# Notes on a minibinder for a bacterial HAD family hydrolase

The binder covers a mostly helical surface of a bacterial HAD family hydrolase, where a patch of leucine, valine and phenylalanine side chains is bordered by acidic residues. The 70-residue minibinder meets it mainly through its third and fourth helices and the loop between them. All structures and binding effects here come from calculation rather than experiment.

Target sequence: MREWSWNMIKAVIFDLDDTLTPEMQYVESGYRHVASVLEELILSVRGEAVLTKEEIFTRLMLLFRENNKRVFNRLFESYHLKFELMDVQALVEEYRNHEPDIFYYKEVKEVLLQLRQKKMKLGIITDGPAIAQKKKLEALEAFQDFDKIIVTDELGRDYWKPNGKSFQLMARDLGVDYREMVYVGDNPEKDFYIQKIYPIHTVRVEREEGVYKNSLYLEGVREMYKISSLDKLPGLLSHME

Starting binder: MKEYIFDLIKKYDDQEELLEAIREVLPKKISSSNLDKLMKLFESSGSFKALIHMFIRFMFDDDDEEEEKN

This is the structural model for those sequences.
Amino acid sequence: MREWSWNMIKAVIFDLDDTLTPEMQYVESGYRHVASVLEELILSVRGEAVLTKEEIFTRLMLLFRENNKRVFNRLFESYHLKFELMDVQALVEEYRNHEPDIFYYKEVKEVLLQLRQKKMKLGIITDGPAIAQKKKLEALEAFQDFDKIIVTDELGRDYWKPNGKSFQLMARDLGVDYREMVYVGDNPEKDFYIQKIYPIHTVRVEREEGVYKNSLYLEGVREMYKISSLDKLPGLLSHME
Amino acid sequence: MKEYIFDLIKKYDDQEELLEAIREVLPKKISSSNLDKLMKLFESSGSFKALIHMFIRFMFDDDDEEEEKN
């Protein structure tokens, strides 16, 4: 296996969710909003708070931790409420359009500063519904921190990772070669396969509460390097000279 | 009543017009304070028609549950 040289690195590109910001913060923020919406709808019908937003929020969190699929369907089922597909879709839209109460991981701002001091170009490539990802980026004020941000959904669903188009655009816009790029992510299902498409270096940050931390690697393709926190990243770059 | 309100949702494309129509036909048992909060919720939502539809189903389907079972 050929070893990649870190001394050529000119650009560091990050995933968003569970890499720069805890996805669980976003889930909690969204479920608090949805719980408030449902409390208001139910309160207005019944004239009293049979289900408080705190109770609904707690139920949503339990359902999500049990299985992150069909959470709103299972919420309605658990309360024995009749529902239609459009009801679930409306809650999904409320979730995706809420104003997130989220923050970067504690080490992120200092790491970005250190990478800037090393003259690195900084980017984000993130999957997910465009409205939701844009809301997250706005809440984090990320546009002032990075040279280029690509929300892959704005290119189209077919261009989500592991599709290489977003990486091609990132390299072009930052004016770097693929061999000069590092992609830092958390999701073994889709963040590291890019190294089979382009000669881009890959780093996995392992987040203790990462939603996809136990997911299988796509076709067994593993990251080149693994770190436990982004504060290890500047040292990793120096060590690989 | 339920069907009439669903027909209003289909009839109006404009948010203000629909909300005015909904406010006029909703049962008086909803307190003024709760009605104001509810209207603000619908007004602030990009999926306001779907939320109105869900609210109407919650309000009337409980009343009609046994009569409309299949």
């Amino acid at each position: 296996m050929r070893e990649w040289s870190w001394n050529m690195i000119k650009a560091v590109i990050f995933d968003l969710d569970d890499t720069l910001t805890p996805e669980m913060q976003y889930v909690e923020s969204g479920y608090r909003h949805v719980a408030s919406v449902l409390e208001e709808l139910i309160l207005s019908v019944r004239g009293e708070a049979v289900l408080t937003k705190e109770e609904i929020f707690t139920r949503l969190m339990l359902l999500f931790r049990e299985n992150n699929k069909r959470v709103f369907n299972r919420l309605f089922e658990s309360y024995h409420l009749k529902f239609e597909l459009m009801d679930v879709q409306a809650l999904v839209e409320e979730y995706r359009n809420h104003e997130p109460d989220i923050f970067y991981y504690k080490e992120v701002k200092e790491v970005l500063l250190q990478l800037r001091q090393k003259k690195m170009k900084l980017g984000i490539i993130t999957d997910g519904p465009a409205i939701a990802q844009k809301k997250k980026l706005e809440a984090l004020e990320a546009f002032q921190d990075f040279d280029k941000i690509i929300v892959t959904d704005e290119l189209g669903r077919d261009y989500w990772k592991p599709n290489g188009k977003s990486f091609q655009l990132m390299a072009r816009d930052l004016g770097v070669d693929y061999r000069e790029m590092v992609y830092v992510g958390d999701n073994p299902e889709k963040d590291f396969y890019i190294q089979k498409i382009y000669p881009i270096h890959t780093v996995r940050v392992e987040r203790e509460e990462g939603v996809y931390k136990n997911s299988l690697y796509l076709e067994g393709v593993r990251e080149m390097y693994k770190i436990s926190s982004l504060d290890k990243l500047p040292g990793l770059l120096s060590h690989m000279e | 009543m339920k069907e009439y309100i669903f027909d209003l949702i289909k009839k109006y494309d404009d948010q203000e017009e629909l909300l005015e129509a909904i406010r006029e036909v909703l049962p008086k048992k909803i307190s003024s304070s709760n009605l104001d909060k509810l209207m603000k919720l619908f007004e602030s939502s990009g999926s306001f028609k779907a939320l109105i539809h869900m609210f109407i189903r919650f309000m009337f389907d409980d009343d009609d549950e046994e009569e409309e079972k299949n």

Every change is made in the binder. Each variant is built on and compared with the parent, the best design up to that point.

Variant 1. S47R with F55L is predicted to impair binding. In the loop, binder S47 only grazes the target, whereas arginine lies against target Q89 and E93 and forms a salt bridge with the latter. In helix 4, binder F55 rests on target L41, S44 and V45, and the smaller leucine no longer reaches S44. Lost packing may outweigh the new charge pair, though the changes are not tested separately.

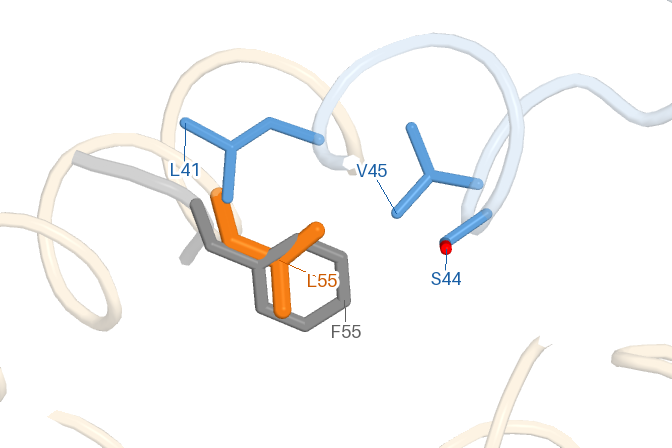
F55L beside target L41, S44 and V45, with the old side chain gray, the new one orange and target residues blue. The close-ups each come from a single predicted structure, whose polar contacts are dashed; a bond that most other predictions lack is treated as absent in the text.

Variant 2. R57L is predicted to be neutral. Binder R57, in helix 4, forms salt bridges with target E84 and D87, hydrogen-bonds to the K82 backbone and touches F83. Leucine keeps only the F83 contact, but binder H53 now meets target E84 and hydrogen-bonds to D87. The salt bridges appear dispensable, perhaps because the histidine compensates. The parent stays.

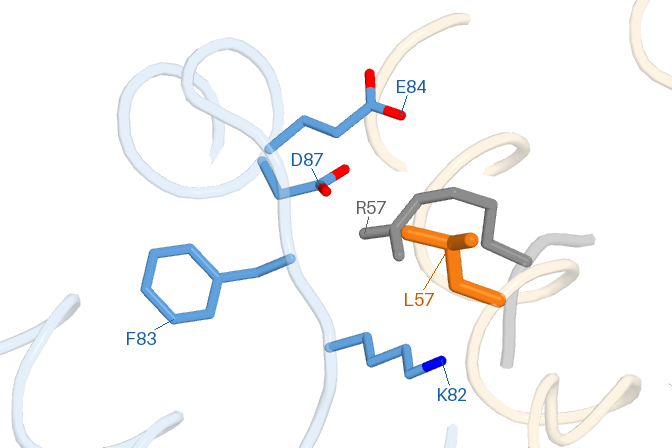
R57L with target K82, F83, E84 and D87.

Variant 3. L51I with F58I ranks far lower, and the binder cannot be placed reliably on the target. Both positions are in helix 4: in the parent, L51 sits against target V37 and E94, and F58 against target I42. Isoleucine is also hydrophobic, but it branches close to the backbone and is shorter than phenylalanine, so shape may be the problem at either site.

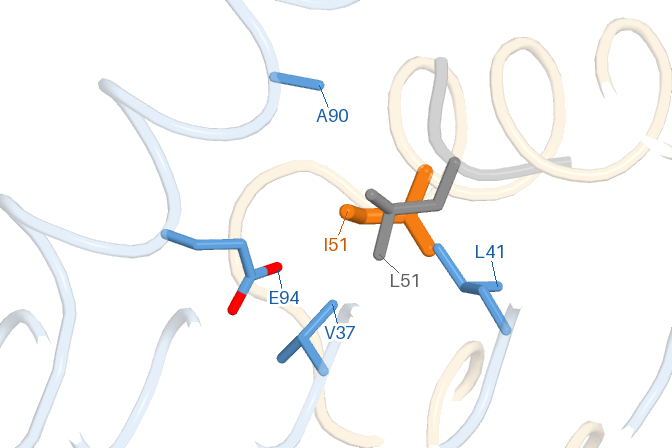
L51I with target V37, L41, A90 and E94.

Variant 4. L38Y with R57T weakens predicted binding and leaves the binding geometry uncertain. Binder L38, in helix 3, normally leans on target S44, where a tyrosine ring may be too bulky. Threonine gives up the reach and charge of R57 and is poorly suited to a helix. Since leucine is tolerated at 57, loss of the salt bridges alone seems an unlikely explanation.

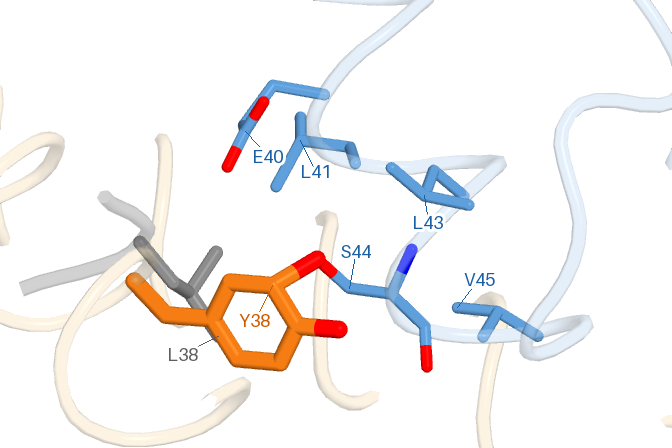
L38Y with target E40, L41, L43, S44 and V45.

Variant 5. N34R with F58W is predicted to improve binding. In helix 3, binder N34 barely reaches the target, while the longer arginine lies along target L43 and S44. At binder position 58, tryptophan trades the contact with target I42 for V45 and F76 and adds a hydrogen bond to the K82 backbone. A larger ring with an NH donor plausibly suits this hydrophobic site with backbone at its edge, although either change could supply the gain. Binder K37 loses its packing against target E40. This variant becomes the parent.

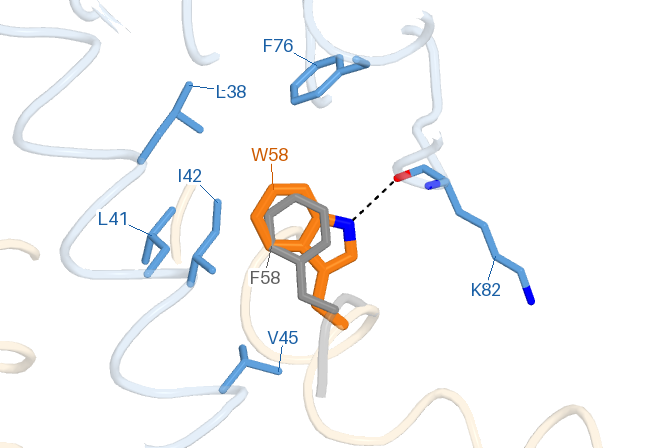
F58W with target L38, L41, I42, V45, F76 and K82.

Variant 6. K37L with F42D is predicted to be strongly deleterious, and no dependable complex emerges. Both lie in helix 3. Binder K37 now only brushes target E40, but binder F42 covers target L41. Putting a carboxylate against that leucine is the likelier cost, though removing a positive charge near E40 may contribute.

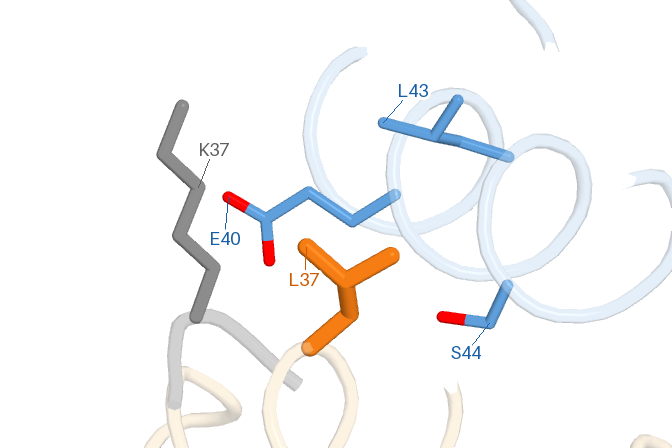
K37L with target E40, L43 and S44.

Variant 7. S45H with M54N ranks far below the parent, with no trustworthy placement of the binder. The parent's loop residue S45 hydrogen-bonds to target E94, and its M54, in helix 4, lies against target L41 and D87. Histidine may not fit where serine does, and the short, polar asparagine is probably a poor partner for the target leucine.

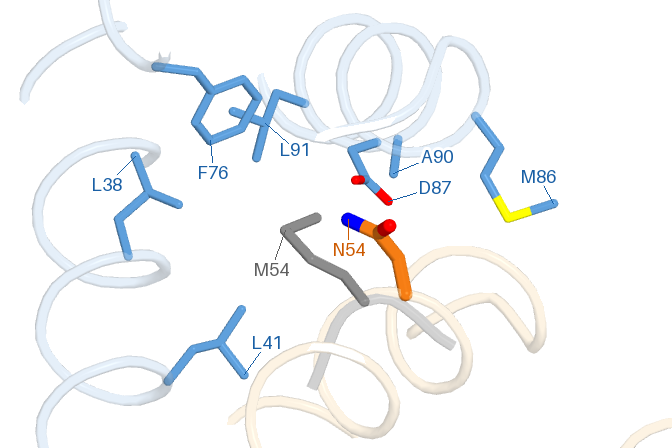
M54N, laid onto the parent's pose, with target L38, L41, F76, M86, D87, A90 and L91.

Variant 8. With R34M and S45D, predicted binding is much weaker and the binder's position is unresolved. Methionine removes the charge from the binder side chain that runs along target L43 and S44. Aspartate replaces the hydroxyl that bonds to target E94 with a like charge, so repulsion there is a reasonable suspect.

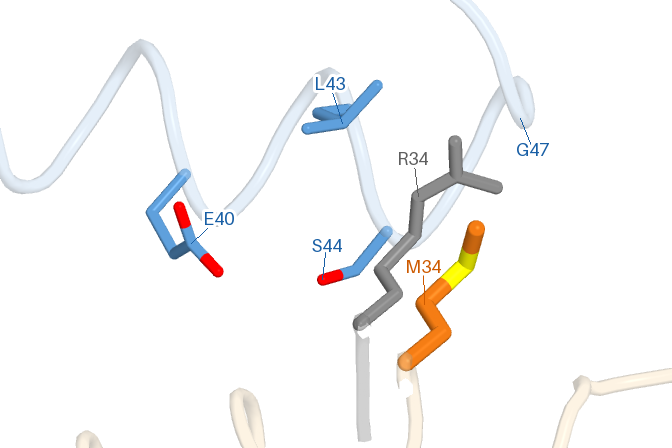
R34M with target E40, L43, S44 and G47.

Variant 9. L41M leaves predicted binding about the same. In helix 3 of the binder, methionine meets the same target residues as leucine: V37, E40 and L41. A flexible hydrophobic side chain of similar size seems to serve equally well, and the parent keeps its leucine.

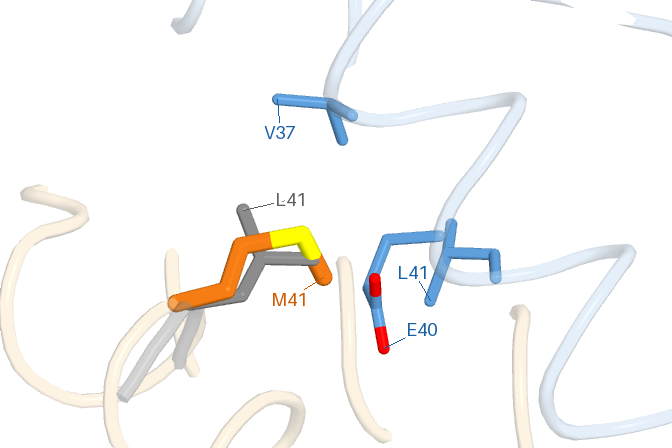
Binder L41M with target V37, E40 and L41.

Variant 10. L41W with R57F is predicted to impair binding severely, and no clear binding mode is found. Tryptophan is much larger than the leucine or methionine that fits against target V37, E40 and L41, so crowding is plausible. Phenylalanine also removes the salt bridges from binder position 57 to target E84 and D87, a loss tolerated in variant 2. Suspicion therefore leans toward the tryptophan.

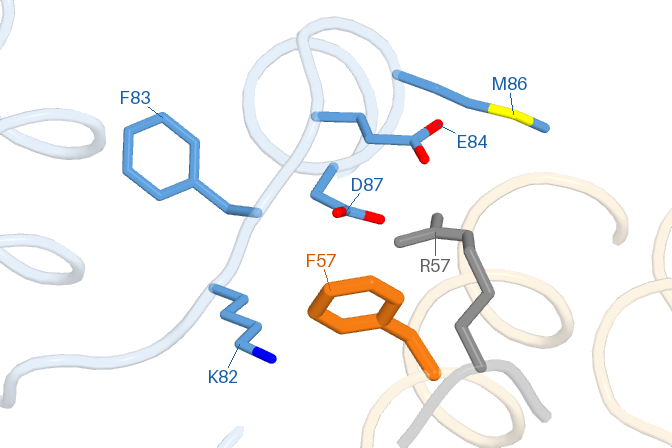
R57F with target K82, F83, E84, M86 and D87.

Variant 11. R34Q with R57M ranks about level with the parent, which is retained. Glutamine makes only glancing contact with target L43 and S44, where binder R34 packs. Methionine leaves the acidic pair for target K82 and F83, and binder H53 again takes up target E84 and D87. Binder S47 and L51 both lose contact with target E94. Neither arginine appears essential, which hints that tryptophan matters more in variant 5.

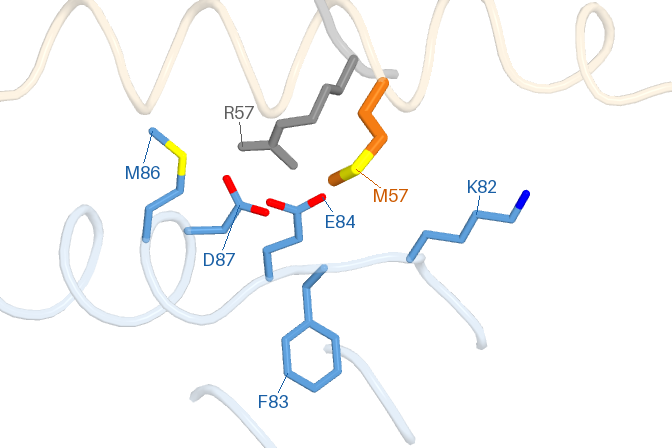
R57M with target K82, F83, E84, M86 and D87.

Variant 12. F42K is predicted to be strongly deleterious. The binder's phenylalanine covers target L41, whereas lysine finds no stable partner on the target. Other contacts shift: binder W58 picks up target L41, while binder A50 and L51 lose target A90 and E94, respectively. This single change, consistent with variant 6, suggests that position 42 needs a hydrophobic group and suits neither charge.

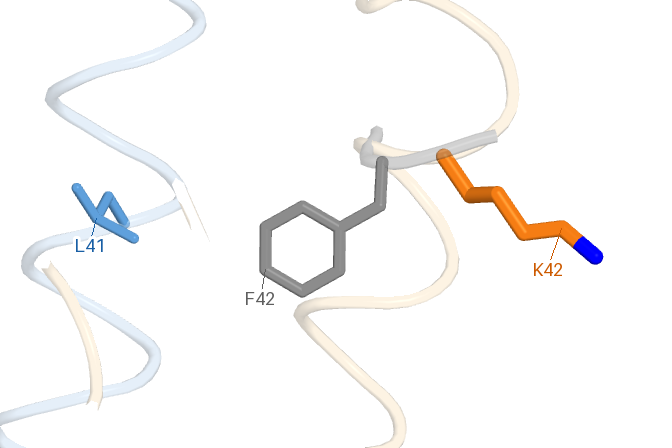
F42K with target L41.

Variant 13. A50K is predicted to be beneficial. Binder A50, in helix 4, touches only target A90. Lysine keeps that contact, extends along target M86 and Q89, and forms a salt bridge with E93. Its hydrocarbon stem and charged tip both find partners, which probably accounts for the gain. A50K is carried into the new parent.

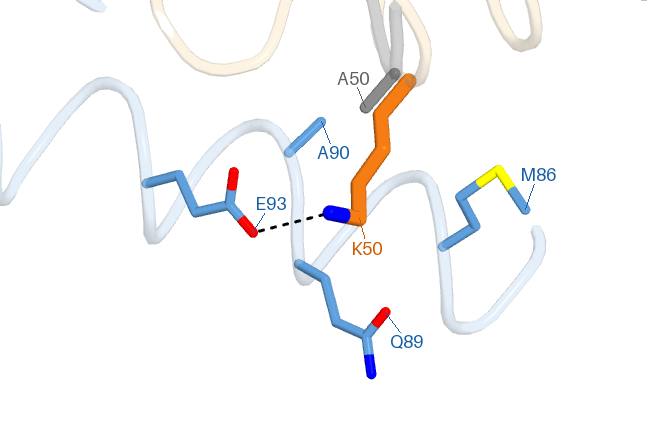
A50K with target M86, Q89, A90 and E93.

Variant 14. S45R with R57Y ranks lower. Arginine replaces the hydrogen bond from binder S45 to target E94 with a salt bridge. Tyrosine lies against target K82, F83 and E84 without the salt bridges of R57, and binder H53 once more bonds to target D87. The contacts do not clearly explain the decline, though every variant that replaces S45 has ranked lower, always alongside another change.

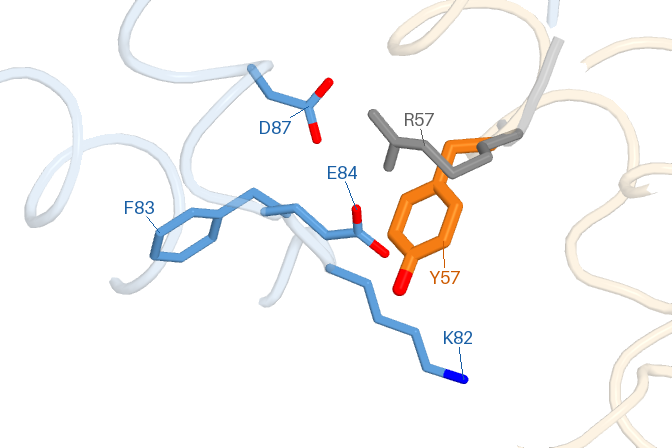
R57Y with target K82, F83, E84 and D87.

Variant 15. K50E with R57E makes predicted binding far weaker, and the complex is no longer modelled with confidence. In the parent, binder K50 pairs with target E93, and binder R57 with target E84 and D87. Reversing both charges sets carboxylates opposite an acidic surface, so repulsion is the likely cause, with the share of each change unknown.

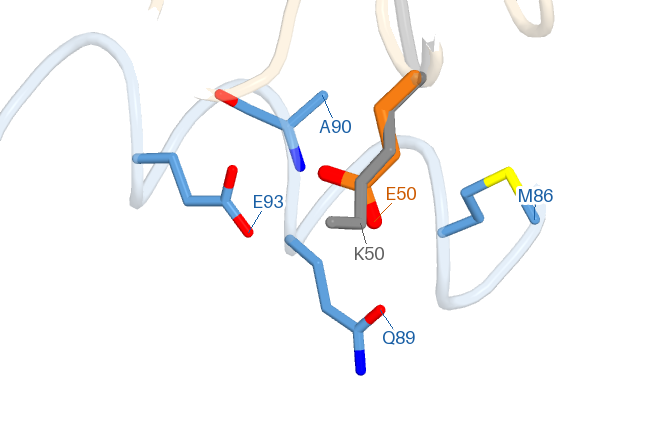
K50E, laid onto the parent's pose, with target M86, Q89, A90 and E93.

Variant 16. F48Y with I56V ranks higher. Both positions are in binder helix 4, and neither makes lasting contact with the target before or after. The contacts do not explain the gain; an effect on the binder's own packing is possible. Both changes pass into the new parent.

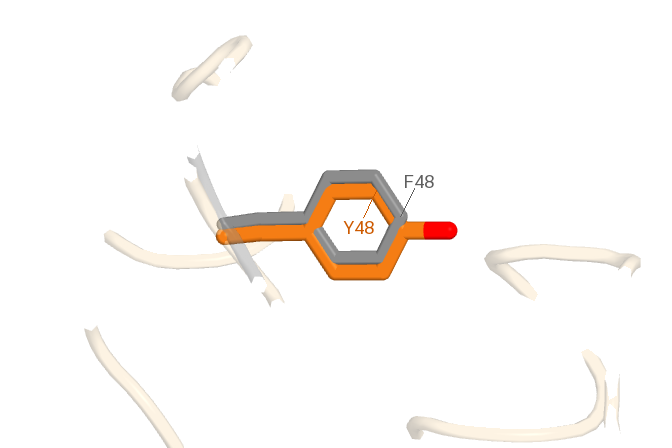
F48Y, with no target residue close enough to be drawn.

Variant 17. A21V with G46E is predicted to be neutral. Binder position 21, in helix 2, stays clear of the target with either side chain. In the loop, binder G46 skims target E94, while glutamate reaches target N97. This peripheral contact brings no evident advantage, and the parent stands.

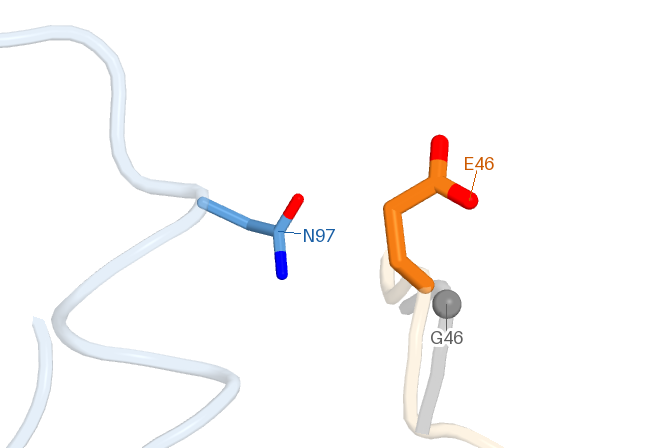
G46E with target N97.

Variant 18. D7S with S47A has little effect on predicted binding, so neither change is kept. Binder position 7, in helix 1, has no persistent target contact in either form. At loop position 47, alanine still touches target E93 but loses the serine's hydrogen bond to E94, suggesting that this bond contributes little.

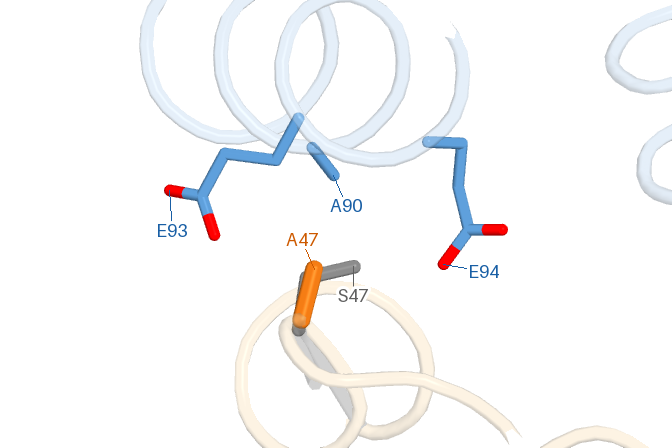
S47A with target A90, E93 and E94.

The best design overall is variant 16, which carries N34R, F48Y, A50K, I56V and F58W. It ranks far above the starting binder, and its interface is predicted with confidence.

Final binder: MKEYIFDLIKKYDDQEELLEAIREVLPKKISSSRLDKLMKLFESSGSYKKLIHMFVRWMFDDDDEEEEKN

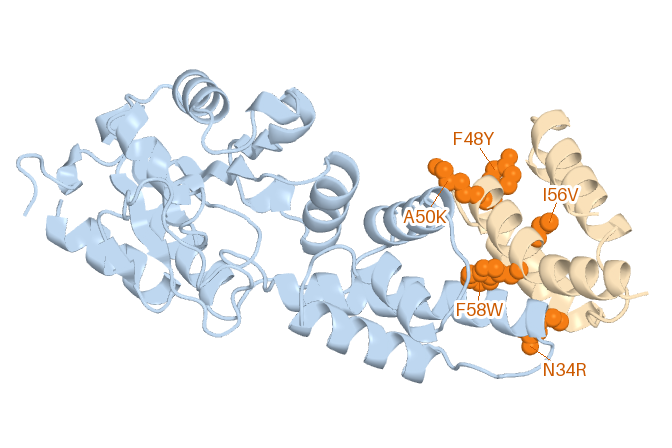
The whole final complex, with the target pale blue, the binder pale orange and side chains that differ from the start as orange spheres.

The predictions favor hydrophobic cover over target V37, L41, V45 and F76, supplied by binder L41, F42, L51, M54, F55, W58 and M59. The evidence is most direct for F42, where lysine alone is very costly, and for binder position 41, which accepts leucine or methionine. Paired changes support keeping L38, L51, M54 and F55, and favor tryptophan at 58, which in the final model meets target V45, F76, L81 and the K82 backbone.

Along the acidic border, the predictions favor lysine at binder position 50, reaching target E93, and retaining the small hydroxyl of S45 beside target E94. Binder R34 and R57 form salt bridges in the final model, with target E40 and with E84 and D87, respectively, yet both appear replaceable, as does S47. The predictions argue against charged or polar groups on the hydrophobic patch, and against carboxylates directly facing target E84, D87, E93 or E94. They also suggest avoiding bulky rings at binder positions 38 and 41, and smaller side chains at 55 and 58.